Substitutions in a minibinder against a chagasin domain

How can a helical binder grip a site made largely of loops, where exposed backbone groups and charged side chains sit beside nonpolar ones? Here the target is a chagasin domain-containing protein (proteinase inhibitor family I42) from Legionellaceae, and the binder has 93 residues. All structures and binding effects are computed predictions, not experimental measurements.

Target sequence: MKVLFSSLLLGFSMMAHANDELSLDVNIKDPSFALSLPANPTTGFQWTVAQYDKNLLTLSASVYEKPKTNLVGAGGVMHFTFVVQKGKVLPEHTQIQLKYARSWEPKSAIVKTVQVNFVR

Starting binder: SVVLTEEEKRIIPRDFRNYANANKESIARGMRNRGIPGVDEFARQADRLIERYISEVRRVVNRGFTSPRLRRLIARFDRDILAIYQRFVRRSQ

The predicted pose of the binder on its target:
Amino acid sequence: MKVLFSSLLLGFSMMAHANDELSLDVNIKDPSFALSLPANPTTGFQWTVAQYDKNLLTLSASVYEKPKTNLVGAGGVMHFTFVVQKGKVLPEHTQIQLKYARSWEPKSAIVKTVQVNFVR
Amino acid sequence: SVVLTEEEKRIIPRDFRNYANANKESIARGMRNRGIPGVDEFARQADRLIERYISEVRRVVNRGFTSPRLRRLIARFDRDILAIYQRFVRRSQ
């Protein structure tokens, strides 16, 4: 499920247009989740988390997974791990905004919005 | 020219370093997998190139940032790091 869910999320990312919204269901009994996105730092672009509800979520990890292929210039995967803070009243949903940009060319940024739905 | 914030002046050189190192590492991996000798010497030459270009990037962001000026500088870096790699390829033939 988790590997298949990550593959589905990447599939949605490849089908998404600029500013498209992606959706993720998070079980309230497992309050940790990951967002995994294709990334290629050899292009100068980097993912950052532009906005999230810091009263509800903690960004617990940001890990770049290097490509397994030996091709020069190949990209890998950026993993963001979020944890829902203990003792919070969970809303029906929350949004996380991610930005893929070169800091020296901010006008070329790609923004992705992820709607996180809390389900039982 | 655009006046950058102090934060932007720190971020741009940092991000360029990450970009430059990612390219160095990608080339080094390719050299090892193809059996091209001299990966450690390539890496040392690339490190010196990266430090030189970081100094140039800092100068641009501090003195007269324009996006075209920085793009030209980065394109020159791309050419120079590839040129280093190609010398090792030629030596292996």

Each mutant is made from and compared with the incumbent, the best design so far. Residues belong to the binder unless marked as the target's.

1. Q: R71, on helix 3, forms a salt bridge with target E105. Should R71L go into the affinity-maturation round? A: No; it is predicted to undermine binding severely. The mutant has no reliable modelled placement on the target. Leucine may be too nonpolar to sit beside a carboxylate.

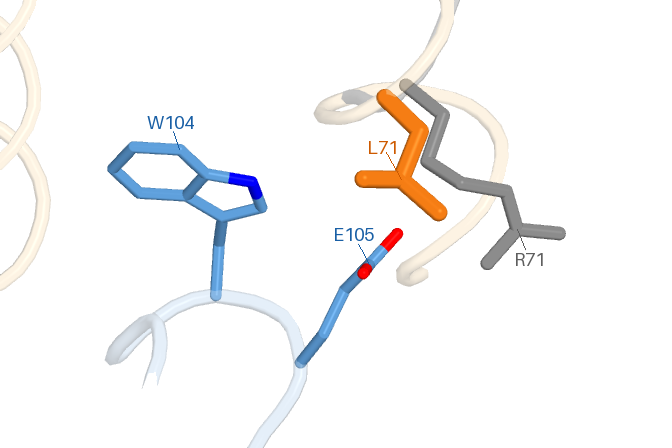
R71L overlaid on the incumbent's pose near target W104 and E105, with the old side chain gray, the new one orange and target residues blue. The close-ups each come from a single predicted structure, whose polar contacts are dashed; the description keeps to bonds found in a majority of the models.

2. Q: G30, on helix 1, only grazes target N70 and V72. Does G30N enhance binding? A: Yes, predicted binding improves greatly, and this mutant becomes the incumbent. N30 hydrogen-bonds to the backbone of target N70 and rests against target V72, while R29 gains contact with target P67. The amide probably anchors a loop that glycine can hardly reach.

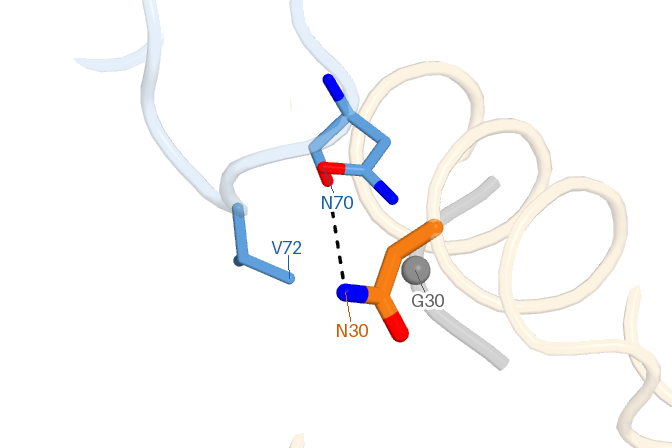
G30N beside target N70 and V72.

3. Q: N30 holds target N70 by its backbone and touches target V72. Would you expect N30D to help engagement? A: No, it is expected to hinder engagement badly. D30 still touches the valine but loses the hydrogen bond. A likely reason is that the backbone partner needs a donor, which aspartate's charged side chain lacks.

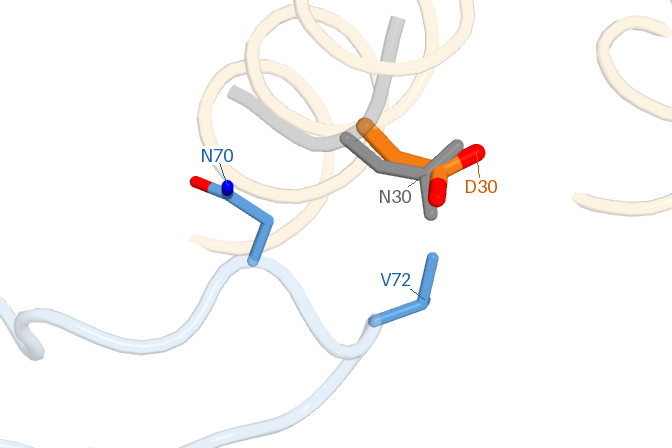
N30D beside target N70 and V72.

4. Q: R71 pairs with target E105. How does R71Q look for binding? A: Unremarkable, with predicted binding about the same, so arginine stays. Q71 scarcely reaches the glutamate. The salt bridge thus seems dispensable in this incumbent, suggesting that leucine's problem goes beyond lost charge.

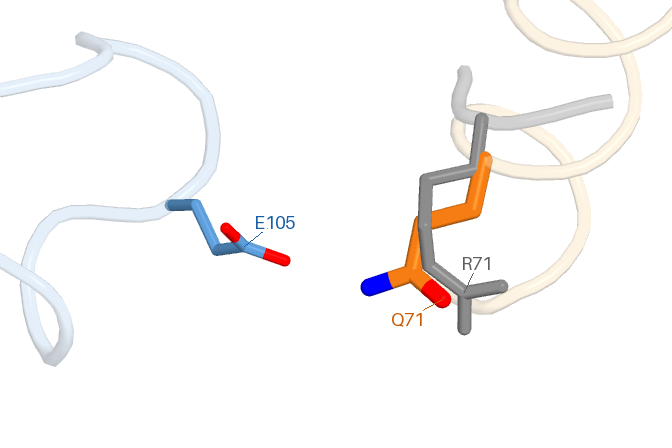
R71Q beside target E105.

5. Q: Y19, on helix 1, lies against target T42, T43, G44 and W104. Should Y19F go into the affinity-maturation round? A: Yes; it is predicted to boost binding and is carried forward. F19 touches the same residues, so the contacts do not explain the gain. Perhaps tyrosine's hydroxyl is costly to bury here.

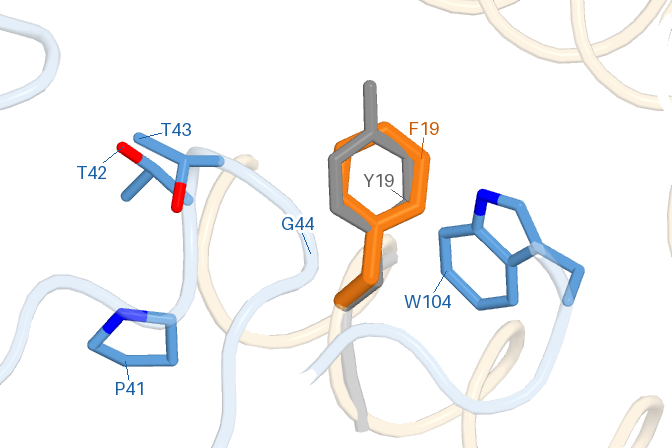
Y19F among target P41, T42, T43, G44 and W104.

6. Q: F19 now covers target T42, T43, G44 and W104. Does F19I enhance binding? A: No, it sharply reduces predicted binding. I19 loses target T43, I12 and D15 stop packing against target S103, and N23 loses its hydrogen bond to the backbone of target T42, although S67 gains one to target E105. A branched side chain probably seats the helix less well than a flat ring.

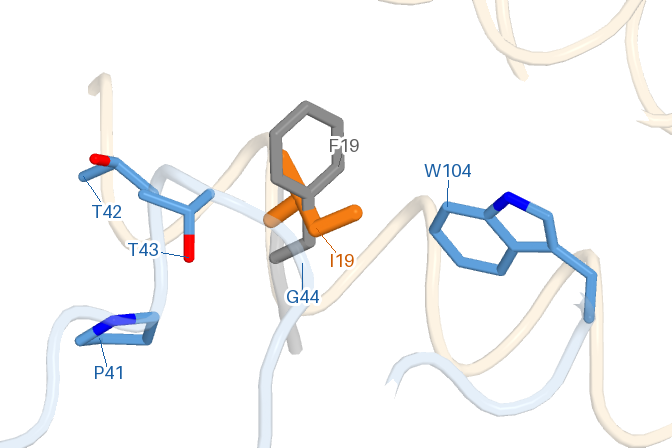
F19I among target P41, T42, T43, G44 and W104.

7. Q: F65, in a binder loop, leans on target W104. Would you expect F65Q to help engagement? A: No, modelled engagement seems unaffected, and the incumbent stands. Q65 makes no lasting contact with the target, which suggests that the ring contributes little.

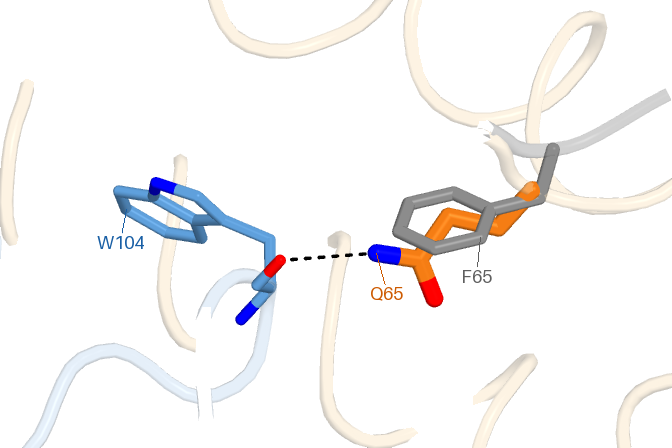
F65Q beside target W104.

8. Q: D15, on helix 1, hydrogen-bonds to target S103 and makes a backbone hydrogen bond with target Q46. How does D15F look for binding? A: Very poor; predicted binding deteriorates steeply. No dependable bound arrangement emerges. A bulky ring, unable to form aspartate's side-chain hydrogen bonds, probably fits this polar spot badly.

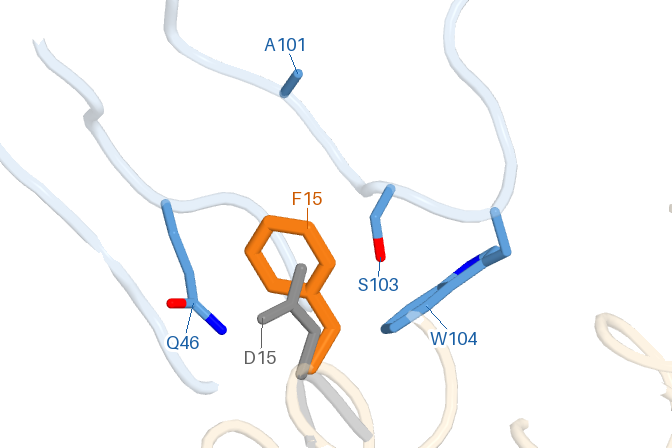
D15F overlaid on the incumbent's pose near target Q46, A101, S103 and W104.

9. Q: I27, on helix 1, touches target V72. Should I27V go into the affinity-maturation round? A: Optional; predicted binding is about the same, and isoleucine stays. The shorter V27 only brushes target V72, so close packing at this position appears unnecessary.

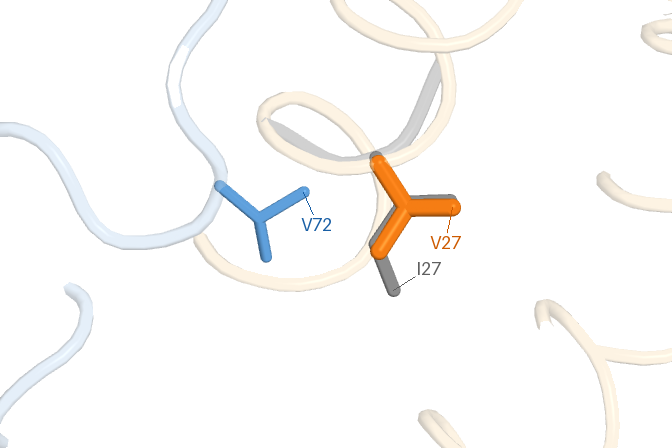
I27V beside target V72.

10. Q: N33, on helix 1, rests against target N70. Does N33Q enhance binding? A: No, computed binding is essentially unaltered, and the substitution is not kept. Q33 preserves the contact, while R29 loses a hydrogen bond to the backbone of target T69, apparently at little cost.

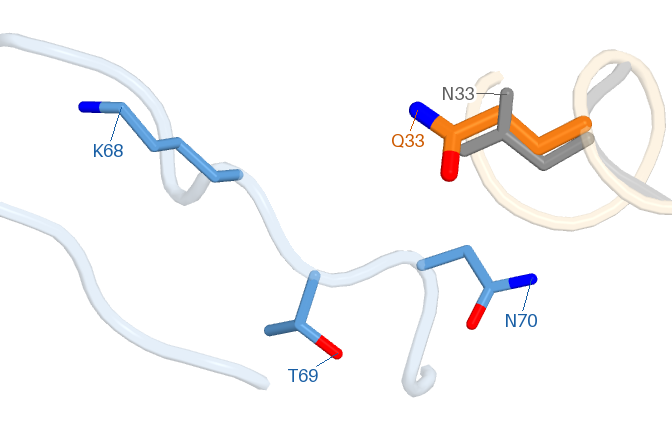
N33Q near target K68, T69 and N70.

11. Q: F65 sits against target W104. Would you expect F65K to help engagement? A: No, predicted engagement hardly changes, so phenylalanine remains. K65 finds no stable partner, and E25 loses its salt bridge with target K66. Neither contact seems essential.

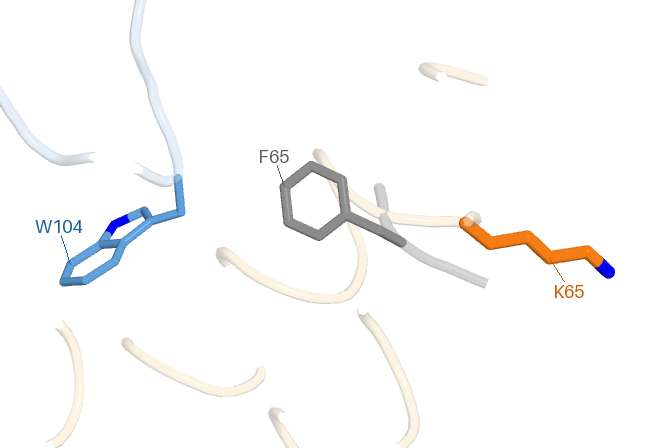
F65K beside target W104.

12. Q: L70 and I74, on helix 3, both touch target W104. How does L70V together with I74Q look for binding? A: Promising: predicted binding improves, and both substitutions enter the incumbent. Both new residues still touch the tryptophan, and F16 joins them. Q74 also hydrogen-bonds to target W104 and the backbone of target T43. These bonds may explain the gain, but neither substitution can be credited alone.

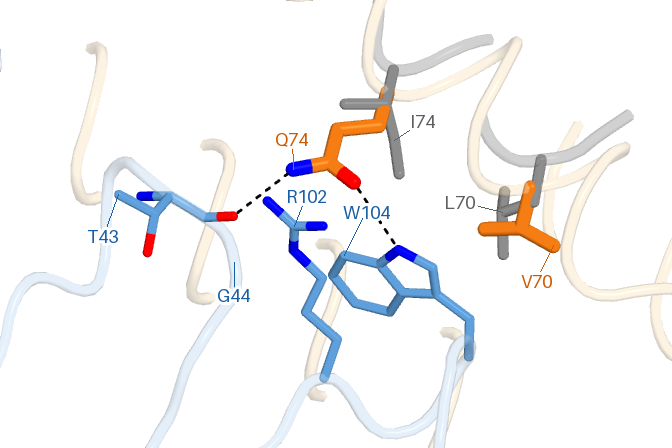
I74Q and L70V near target T43, G44, R102 and W104.

13. Q: On helix 1, S26 hydrogen-bonds to the backbone of target G73, and N33 touches target N70. Should S26E with N33E go into the affinity-maturation round? A: No; the pair is predicted to undermine binding. Both contacts persist, and E26 adds packing against target T42 and V72. However, I27 leaves target V72, and R29 and N30 lose their bonds to the backbone of target T69 and N70. Added bulk or charge from either glutamate may unsettle this loop.

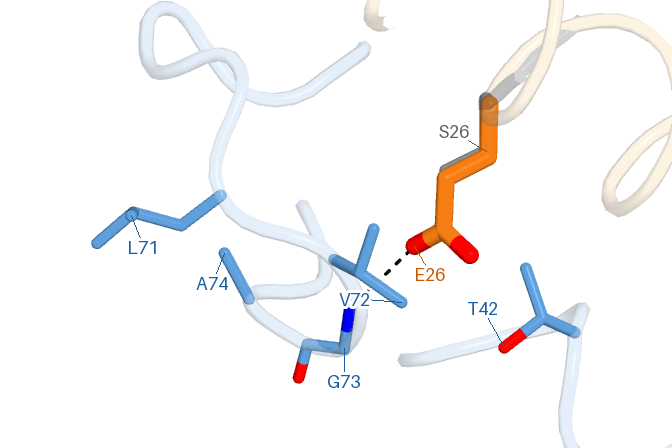
S26E among target T42, L71, V72, G73 and A74.

14. Q: D15 bonds with target Q46 and S103. Does D15N enhance binding? A: No, it greatly reduces predicted binding. The mutant cannot be placed on the target with confidence. Since asparagine is nearly the same size as aspartate, the carboxylate itself probably matters, perhaps as a strong hydrogen-bond acceptor.

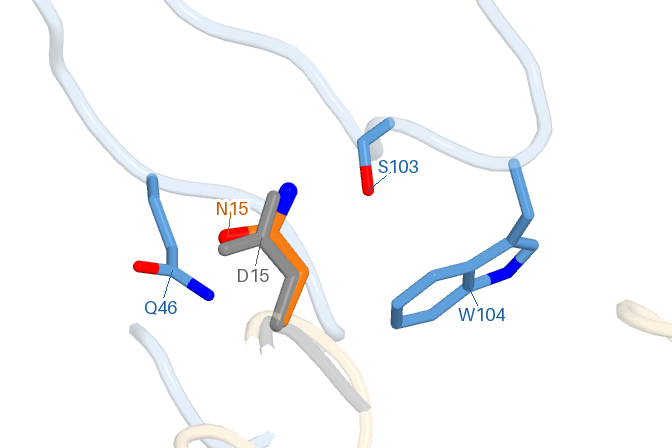
D15N overlaid on the incumbent's pose near target Q46, S103 and W104.

15. Q: In this incumbent, F19 contacts target T42, G44 and W104. Would you expect F19D to help engagement? A: No, it is expected to hinder engagement severely. D19 keeps only target G44, adding a hydrogen bond to its backbone, and Q74 loses its bond to target W104. The new bond probably cannot repay losing the ring and partly burying a charge.

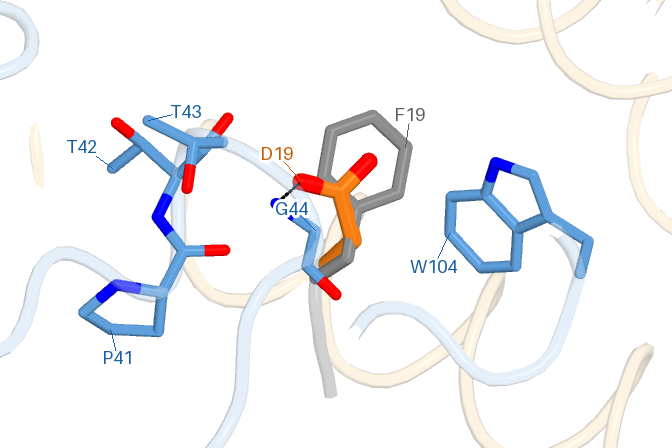
F19D among target P41, T42, T43, G44 and W104.

16. Q: N33 lies against target N70. How does N33G look for binding? A: Unremarkable, with modelled binding about level, so the incumbent stands. G33 makes only slight contact, while R29 reaches target N70, and D15 and N18 pack against target Q46. The side chain at position 33 seems dispensable, though these additions may compensate.

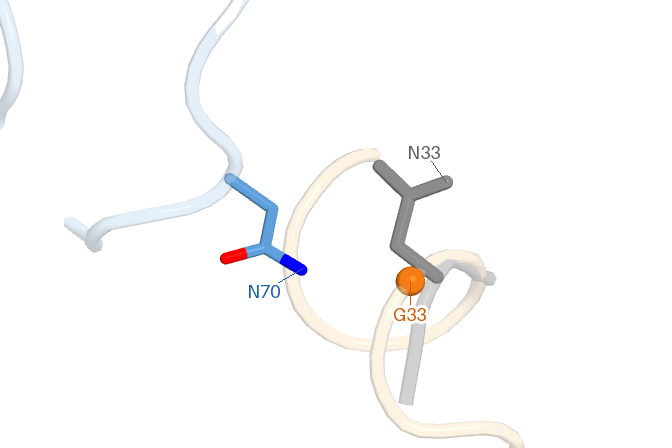
N33G beside target N70.

17. Q: N30 bonds to the backbone of target N70 and touches target V72, while R34, further along helix 1, just brushes target N70. Should N30Y with R34M go into the affinity-maturation round? A: No; together they weaken predicted binding. Y30 keeps the valine contact without the hydrogen bond, and M34 remains peripheral. I27 and Y85 lose target V72, although D15 gains packing against target Q46. The lost bond is a plausible cause, as with N30D, but R34M may contribute.

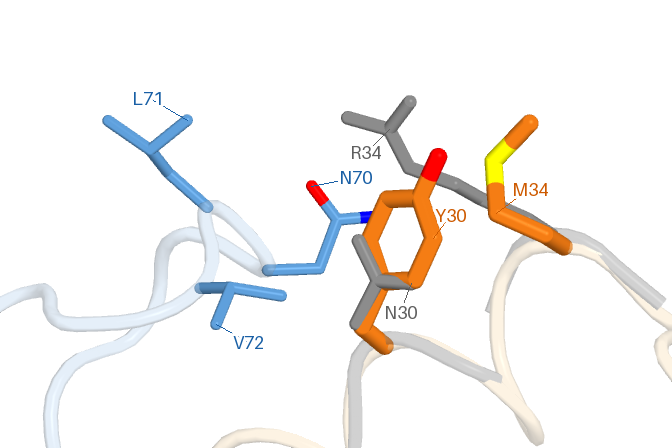
N30Y and R34M near target N70, L71 and V72.

18. Q: Q74 hydrogen-bonds to target W104 and the backbone of target T43. Does Q74W enhance binding? A: No, predicted binding falls sharply. W74 touches target T43, G44 and W104 but makes neither bond. F19 gains target P41 and Q46, and S67 gains target E105, while F19 and A22 lose target T42 and R29 loses its bond to target T69. The large ring probably shifts the binder's seating.

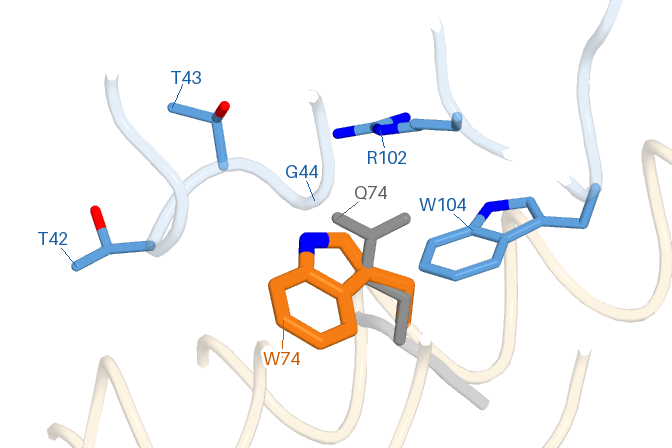
Q74W among target T42, T43, G44, R102 and W104.

The best design overall carries Y19F, G30N, L70V and I74Q. Its interface is confidently modelled, and it is predicted to bind far better than the start.

Final binder: SVVLTEEEKRIIPRDFRNFANANKESIARNMRNRGIPGVDEFARQADRLIERYISEVRRVVNRGFTSPRVRRLQARFDRDILAIYQRFVRRSQ

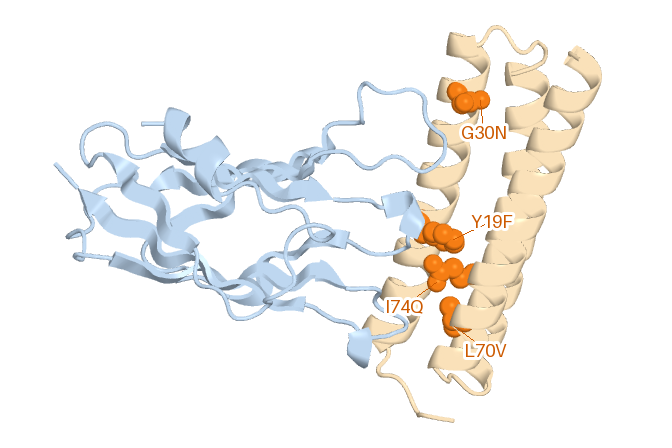
The final complex, with the target pale blue, the binder pale orange and side chains that differ from the start as orange spheres.

Against this target, the predictions favor a binder that surrounds target W104 and hydrogen-bonds to exposed target backbone. On helix 1, they favor aspartate at position 15 beside target S103, phenylalanine at 19 against target T42, G44 and W104, and asparagine at 30 bonding to the backbone of target N70. On helix 3, they favor glutamine at 74, bridging target T43 and W104, in company with valine at 70. Position 71 accepts polar arginine or glutamine, and positions 27, 33 and 65 tolerate the single substitutions tried.

The predictions disfavor losing the carboxylate at 15, the ring at 19 or the amide at 30, as well as leucine at 71, tryptophan at 74 and paired glutamates at 26 and 33. Here, extra packing does not appear to make up for lost hydrogen bonds to the target's backbone.